A tyrosine sits in a loop of histidinol-phosphatase from Eubacteriales, offering a broad aromatic ring for a binder to lean on. This enzyme is our target, and the binder is an 86-residue miniprotein. Every structure and binding effect here is a computed estimate that has not been tested in the lab.

The target sequence, which may be one domain of the protein: MIANYHTHTWRCMHASGTEREYVEKAIEGGLKILGFSDHTPMPYSGGYVSNVKMRPDQLEDYVDTILKLKDEYKDDIEIHIGLEVEYYPKYFKALLKMTGQYPIEYFLLAQHYLGNEVNDFYCGAPTDSQERLARYCGQSKEALETGCFTYFAHPDLINFTGDRAVYGRWMRQLCHCANDLDIPLEINFLGIGDKRNYPNPEFWSIAGEVGNKVIFGSDAHLPDRVWNPQALSFAEELVNKYHLKLVDRACLRAPKEPQTCD

The starting binder: GRGTLRRRLRALFHARQRRRRVAGSREAAQRLQRDSRAALQQILAESPPEEIERLLGNSSNEDAYEDDEDIAAVNMAYPLLQPSPP

Folding the sequences together gives this model.
């Protein structure tokens, strides 16, 4: 593992550590490329403040801090500025306008909630609803088709407990969509370390059959997790078991207004 | 309304909204997260297991939620129950 594009900071409230602490741990672990992808601020109305994402007023300092580190550490490690982004169709155009004011190099797609985090379904909670599975896959496909996302973080996050043939049918269509667009799928190290419902063996068996590109992401919420050799060993076993097409770095796609993707 | 768990989750949600709006420093953010986890743990320890299962354990039963604030409070709780939210 030479590149890690999925890291957080204290700014999202549920992670700890400064950007500098993450950079120094990445260098110590021998990474050559580090991307920051904290939870994007959202242009919500009505005074709602996200429980898990940066506030809009933190975005400038996030970018400025990383730009300074990118220059300071230019001889030690390649640093990229990104965001972890939930695709909410209602907010996506306004999100692109807000983030487009800054030199954001990439978005990682991550569907933690349907509709939005304020009043819609958390995808990590157990569900046997075929309608919710269909919504997850449909919104994810729409997001991938925008061309704004560099890769799909923890695509297997949805905790579907219903019929496995239904799961397989929907997730195969999702894998085909990502593969046709040449968008990698992330094996998520946080899910390994925390023993979550992901990485999901059924999903990765399907991704292996479809022939998707696969990338590793730490999803580090602590600086000590940015280089995680135990999770790496487990993730490499998944690659071998399902004959996954592992890539060692991402092809960054600058997020832009979807004038040609709309 | 529904039991003590529902009311306490909503109260915690509103308290977090107020503190989140004004928390500007790294230390303030860390303190809010720690306090919120401790408060949620106390709420769950004092709540009937069947009420916990109804609100937090069964995502297919939308009848457990009376309004959008119930959903928002539950969405606040899920990440706090995990060691490292996604």
């Amino acid at each position: 593992m030479i590149a890690n594009y999925h890291t957080h900071t204290w700014r999202c409230m549920h992670a700890s550590g400064t950007e500098r602490e993450y950079v120094e741990k990445a260098i110590e672990g021998g990474l050559k490329i580090l991307g920051f992808s904290d939870h994007t601020p959202m242009p919500y109305s009505g005074g709602y403040v996200s429980n898990v994402k940066m506030r809009p007023d933190q975005l400038e300092d996030y970018v400025d801090t990383i730009l300074k580190l990118k220059d300071e550490y230019k001889d030690d490690i390649e640093i990229h500025i990104g965001l972890e982004v939930e695709y909410y169709p209602k907010y996506f155009k306004a999100l692109l306008k807000m983030t487009g004011q800054y030199p954001i190099e990439y978005f990682l797609l991550a569907q933690h909630y349907l509709g939005n985090e304020v009043n819609d379904f958390y995808c990590g909670a157990p569900t046997d609803s075929q309608e919710r599975l269909a919504r997850y896959c449909g919104q994810s496909k729409e997001a991938l088709e925008t061309g704004c996302f560099t890769y799909f973080a923890h695509p297997d996050l949805i905790n579907f407990t219903g019929d496995r043939a239904v799961y397989g049918r929907w997730m195969r269509q999702l894998c085909h969509c990502a593969n046709d667009l040449d968008i990698p799928l992330e094996i998520n190290f946080l899910g390994i370390g925390d023993k979550r419902n992901y990485p999901n063996p059924e999903f990765w068996s399907i991704a292996g059959e479809v022939g998707n590109k696969v990338i590793f992401g730490s999803d580090a919420h602590l600086p000590d997790r940015v280089w995680n050799p135990q999770a790496l060993s487990f993730a490499e076993e998944l690659v071998n078991k399902y004959h996954l097409k592992l890539v060692d770095r991402a092809c960054l796609r600058a997020p832009k207004e979807p004038q040609t993707c709309d | 309304g529904r039991g003590t768990l529902r009311r306490r989750l909503r109260a915690l949600f509103h308290a977090r909204q107020r503190r989140r709006r004004v928390a500007g420093s790294r230390e303030a953010a860390q303190r809010l997260q720690r306090d919120s986890r401790a408060a949620l743990q106390q709420i769950l320890a004092e709540s009937p297991p069947e009420e916990i299962e109804r609100l937090l354990g069964n995502s297919s039963n939308e009848d457990a939620y009376e309004d959008d604030e119930d959903i928002a409070a539950v969405n606040m709780a899920y990440p706090l129950l995990q060691p490292s939210p996604p």

That tyrosine is the target's Y48, and the binder's first helix runs along its loop. The second helix lies by the target's M13 and H14, a loop reaches R132, the fourth helix rests near Y122, and the tail extends past R196. Each round applies mutations to the working design, the best binder so far, and is judged against it.

Round 1 combines Q17K, Q30E and L32R, and is predicted to destabilize the complex severely. The binder no longer has a reliable placement. In the first helix, Q17 had rested on the target's Y48 and V49 and hydrogen-bonded to the V49 backbone. In the second, L32 lay against the target's M13 and Q30 only grazed S16. Charges may suit the nonpolar contacts poorly, but any of the three could be responsible.

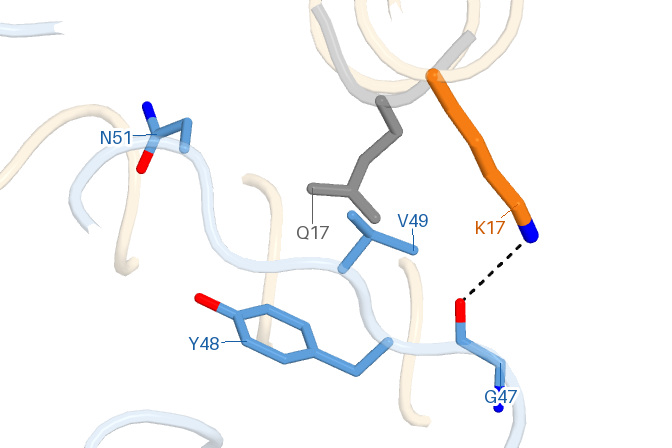
Q17K beside the target's G47, Y48, V49 and N51, with the old side chain in gray, the new one in orange and target residues in blue. In every panel, a dashed line is a polar contact in that particular model; some don't hold up in repeat predictions, and the text doesn't count them.

In round 2, Q33Y and S84A are predicted to weaken binding. The second helix's new tyrosine spreads from the target's H14 onto M13 and A15 and adds a hydrogen bond to the H14 backbone. In the tail, however, A84 gives up serine's contact with the target's L190 and its backbone bond to R196. The loss at the tail may outweigh the ring's gains.

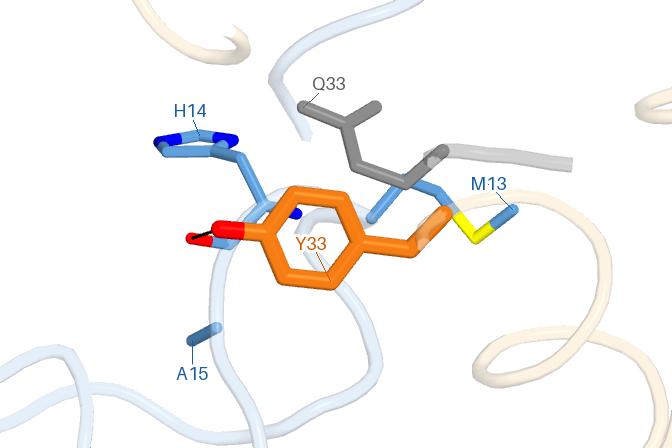
Q33Y with the target's M13, H14 and A15.

Round 3 tries F13T alone, and the mutation is predicted to be harmful. Phenylalanine in the first helix packs against the target's Y48, whereas threonine makes no lasting contact. It is probably too short to replace a meeting of two aromatic rings.

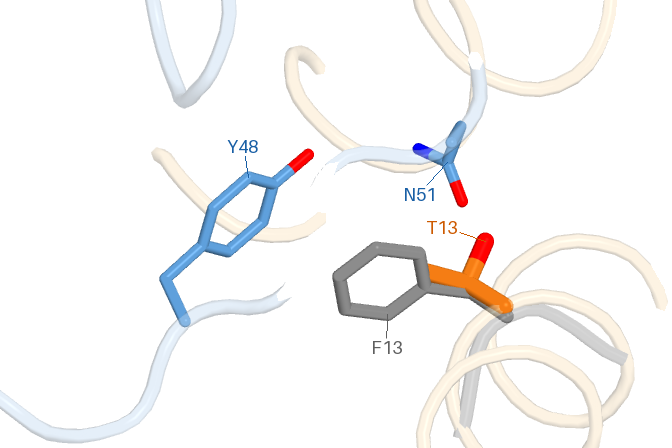
F13T near the target's Y48 and N51.

Q17V and I71V follow in round 4 and are predicted to diminish binding sharply. Again the model cannot place the binder with confidence. Valine lacks the amide that Q17 offers the target's V49 backbone, and at position 71 it shortens a fourth-helix side chain that rested on the target's N119 and D120. Both failures to dock involve Q17, which is suggestive but not proof.

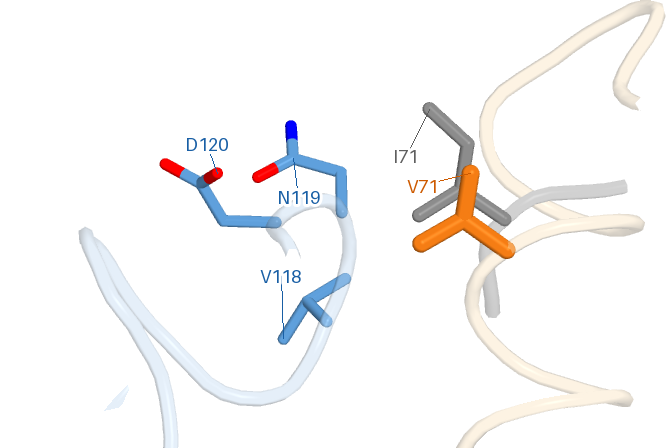
I71V alongside the target's V118, N119 and D120.

Round 5 pairs S60A with S84R, a combination predicted to be harmless but no improvement. R84 keeps the backbone bond to the target's R196, forms a salt bridge with D194 and touches H221 and L222, though it also nears the positive R225. In the binder's loop, A60 loses serine's hydrogen bond to the target's T127, and E62 loses its salt bridge to R132. Gains and losses may cancel, and the starting binder stays.

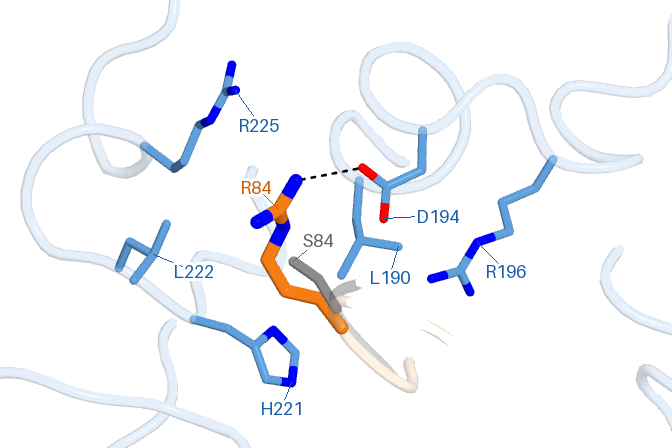
S84R among the target's L190, D194, R196, H221, L222 and R225.

Round 6 brings S59T, P79L and Q82L, which together are predicted to strengthen binding. In the loop, T59 keeps serine's backbone bond to the target's R132, adds a side-chain bond to it, hydrogen-bonds to the P126 backbone and packs on F121. Threonine seems well suited here, with a hydroxyl for polar partners and a methyl for the ring.

In the fourth helix, L79 reaches the target's H14 and N51 as well as the V52 that proline touched. L82 in the tail still lies against the target's R196 but gives up glutamine's hydrogen bonds to it and to Y122. The credit cannot be divided, and all three mutations enter the working design.

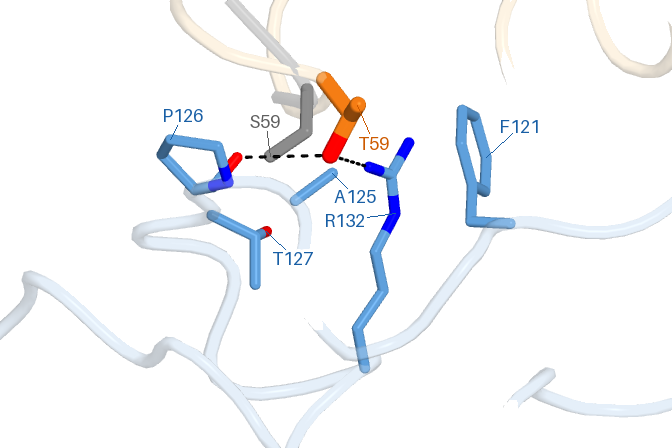
S59T with the target's F121, A125, P126, T127 and R132.

In round 7, A23S, T59I and L82E are predicted to destabilize the complex. S23, just past the first helix, makes the same backbone bond to the target's R55 as alanine, and E82 gains a salt bridge with R196 and a hydrogen bond to Y122. I59 packs well but has no hydroxyl, so the side-chain bonds to the target's P126 and R132 vanish. That is a plausible cause, and the new salt bridge does not rescue the set.

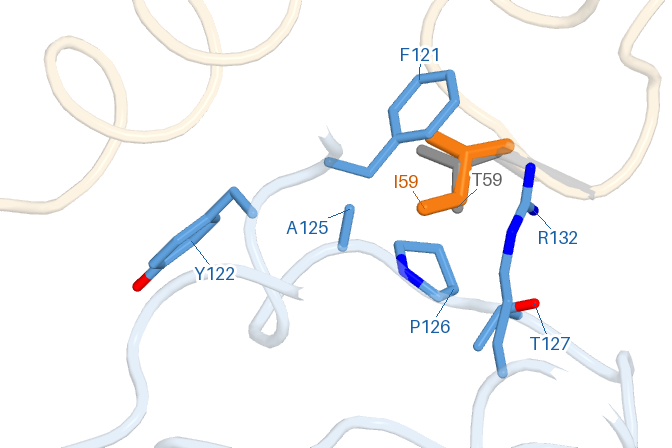
T59I surrounded by the target's F121, Y122, A125, P126, T127 and R132.

S60D and M76D, in round 8, are predicted to leave binding about the same. D60 keeps a hydrogen bond to the target's T127 and gains a salt bridge with R132, but sits near the negative D128, so attraction may be offset by repulsion. In the fourth helix, D76 hydrogen-bonds to the target's N51, which methionine only brushed. Neither is kept.

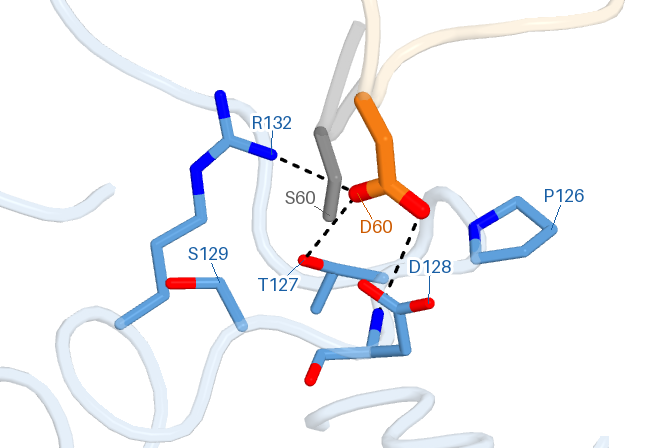
S60D next to the target's P126, T127, D128, S129 and R132.

Round 9 tests R26V, which is predicted to be harmless. Arginine in the second helix lies against the target's W10 and T18, while valine touches only W10. The charge and long reach appear dispensable, but with nothing gained, R26 remains.

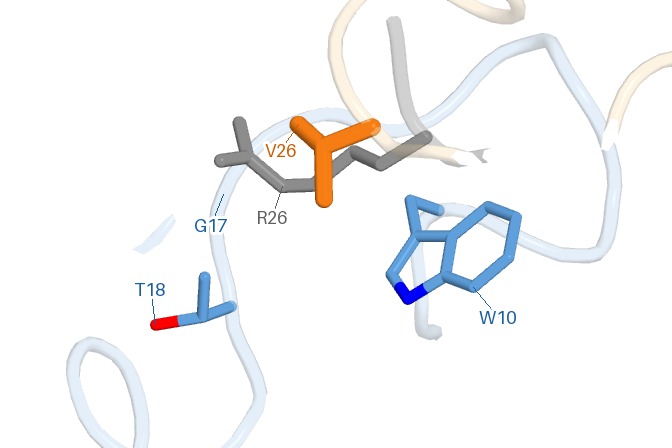
R26V by the target's W10, G17 and T18.

Round 10 makes Q17I, A23M and N75I, and is predicted to weaken binding drastically. No dependable binding arrangement emerges. Isoleucine cannot reproduce Q17's hydrogen bond to the target's V49, nor those from N75 in the fourth helix to the backbone of the target's D120 and Y122. M23 also adds bulk near the target's R55. Losing the amides is a likely explanation, though neither is tested alone.

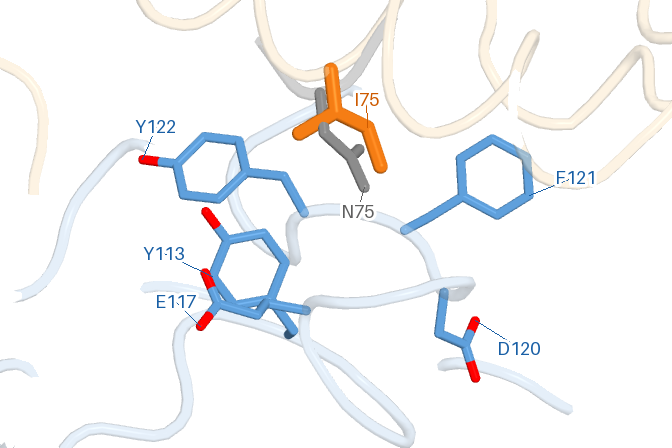
N75I with the target's Y113, E117, D120, F121 and Y122.

R20Q, the sole mutation of round 11, is predicted to diminish binding. From the first helix, arginine hydrogen-bonds to the backbone of the target's S50 and K53. Glutamine keeps the contact with the target's M13 and the main-chain bond to R55, but loses the bonds to S50 and K53. This stretch of backbone seems to need arginine's length and its array of hydrogen-bond donors.

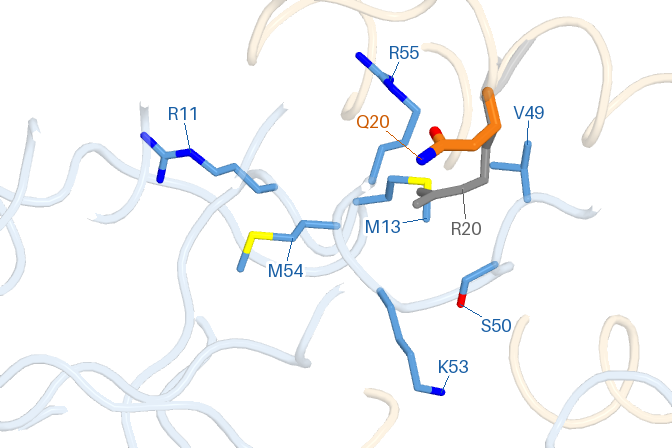
R20Q amid the target's R11, M13, V49, S50, K53, M54 and R55.

Round 12 introduces A29G, and it is predicted to stabilize the complex. Alanine in the second helix packs against the target's W10 and M13, while glycine only skims M13. The contacts do not explain the gain, although removing the methyl might let the helix settle more comfortably. G29 joins the working design.

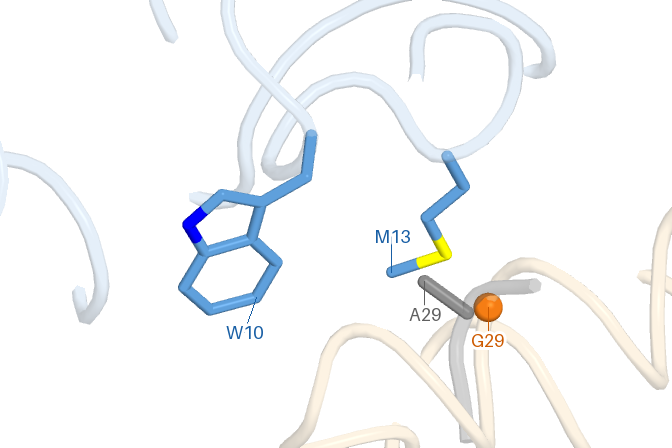
A29G facing the target's W10 and M13.

In round 13, the pair T59D and L82F is predicted to be harmful. Aspartate loses threonine's hold on the target's F121 and R132 and just grazes D128, another acid. F82 stays on the target's R196 but loses the contact with Y122 that leucine makes at this stage. As in round 7, positions 59 and 82 change together, so either could account for the setback.

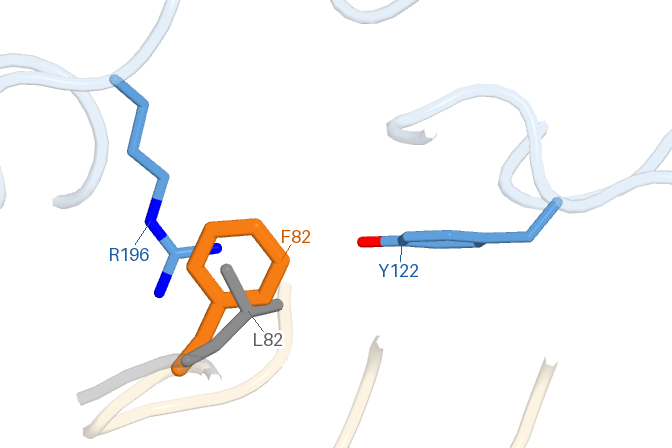
L82F near the target's Y122 and R196.

Round 14 combines N58D and L81M, which are predicted to boost binding. Their own contacts offer no explanation. Asparagine barely met the target's loop at P126 to D128, and aspartate puts a like charge near D128. Position 81, in the fourth helix, has no steady contact before or after. The benefit may be indirect, since the binder's R16 gains a hydrogen bond to the target's N51, R20 meets V52 and E62 meets F121. Both mutations are carried forward.

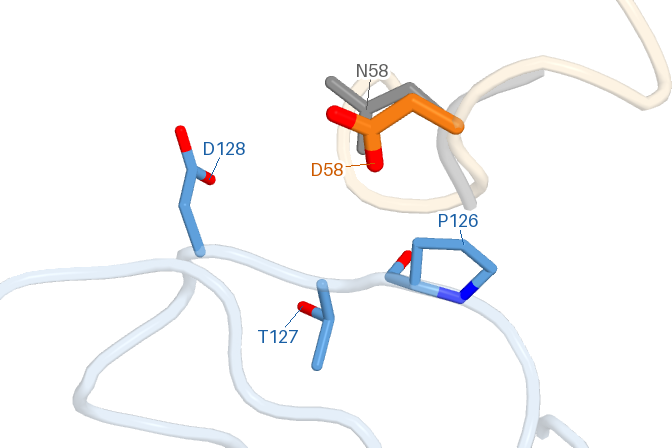
N58D beside the target's P126, T127 and D128.

F13K and R16T, in round 15, are predicted to destabilize the complex greatly. K13 hydrogen-bonds to the target's Y48 and N51 but gives up the aromatic packing. T16, a turn along the first helix, touches the target's N51 without arginine's hydrogen bonds, and R20 loses several contacts too. Together with F13T, this suggests that a polar side chain is a poor substitute for the ring, though R16T may share the blame.

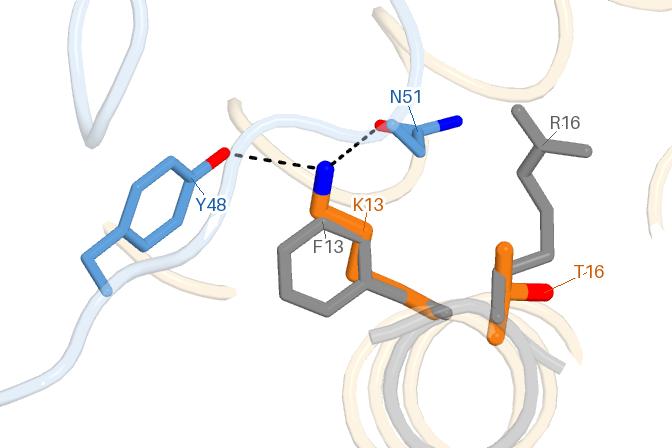
F13K and R16T with the target's Y48 and N51.

Round 16 tries S84N, which is predicted to have little effect on binding. Like serine, asparagine touches the target's L190, hydrogen-bonds with D194 and keeps the backbone bond to R196. That last bond survives in both tolerated variants here and is missing with alanine, so it may matter more than the exact side chain. S84 stays.

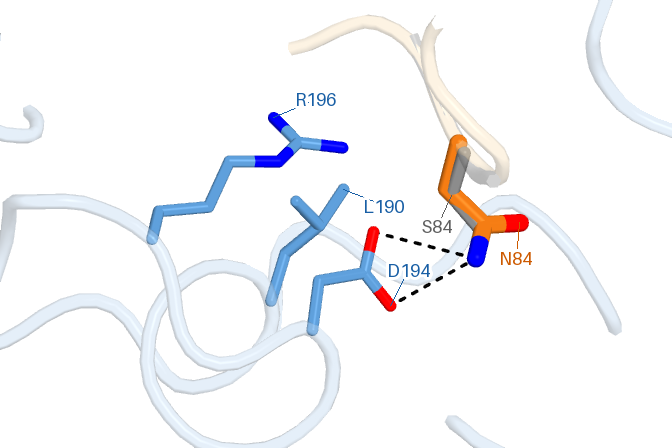
S84N with the target's L190, D194 and R196.

The best design overall comes from round 14. It carries A29G, N58D, S59T, P79L, L81M and Q82L, has a confidently modeled interface, and is predicted to bind far more strongly than the starting binder.

Its sequence: GRGTLRRRLRALFHARQRRRRVAGSREAGQRLQRDSRAALQQILAESPPEEIERLLGDTSNEDAYEDDEDIAAVNMAYLLMLPSPP

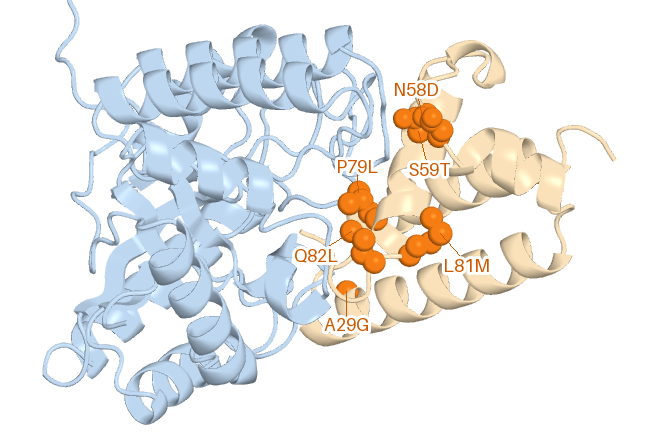
The whole final complex, with the target in pale blue, the binder in pale orange and side chains that differ from the start as orange spheres.

For this target, the predictions favor a first helix with an aromatic ring at position 13 against the target's Y48, and a long hydrogen-bond donor, arginine, at 20 for the backbone around the target's S50 and K53. Single mutations support both, as they do glycine over alanine at 29.

On evidence from combined mutations, the predictions also favor the binder's R16 and Q17 along that same target loop, threonine at 59 between the target's F121 and R132, and N75 against the backbone near Y122. Leucines at 79 and 82, like D58 and M81, belong to helpful combinations without being tested alone. Positions 26, 60 and 76 look more forgiving, as does 84 if its backbone still reaches the target's R196.

The changes to avoid are shrinking the binder's F13 or R20 and, less certainly, trading its backbone-binding amides for nonpolar side chains. Extra salt bridges are no shortcut either, since none of the mutations that form one comes with a predicted gain in binding.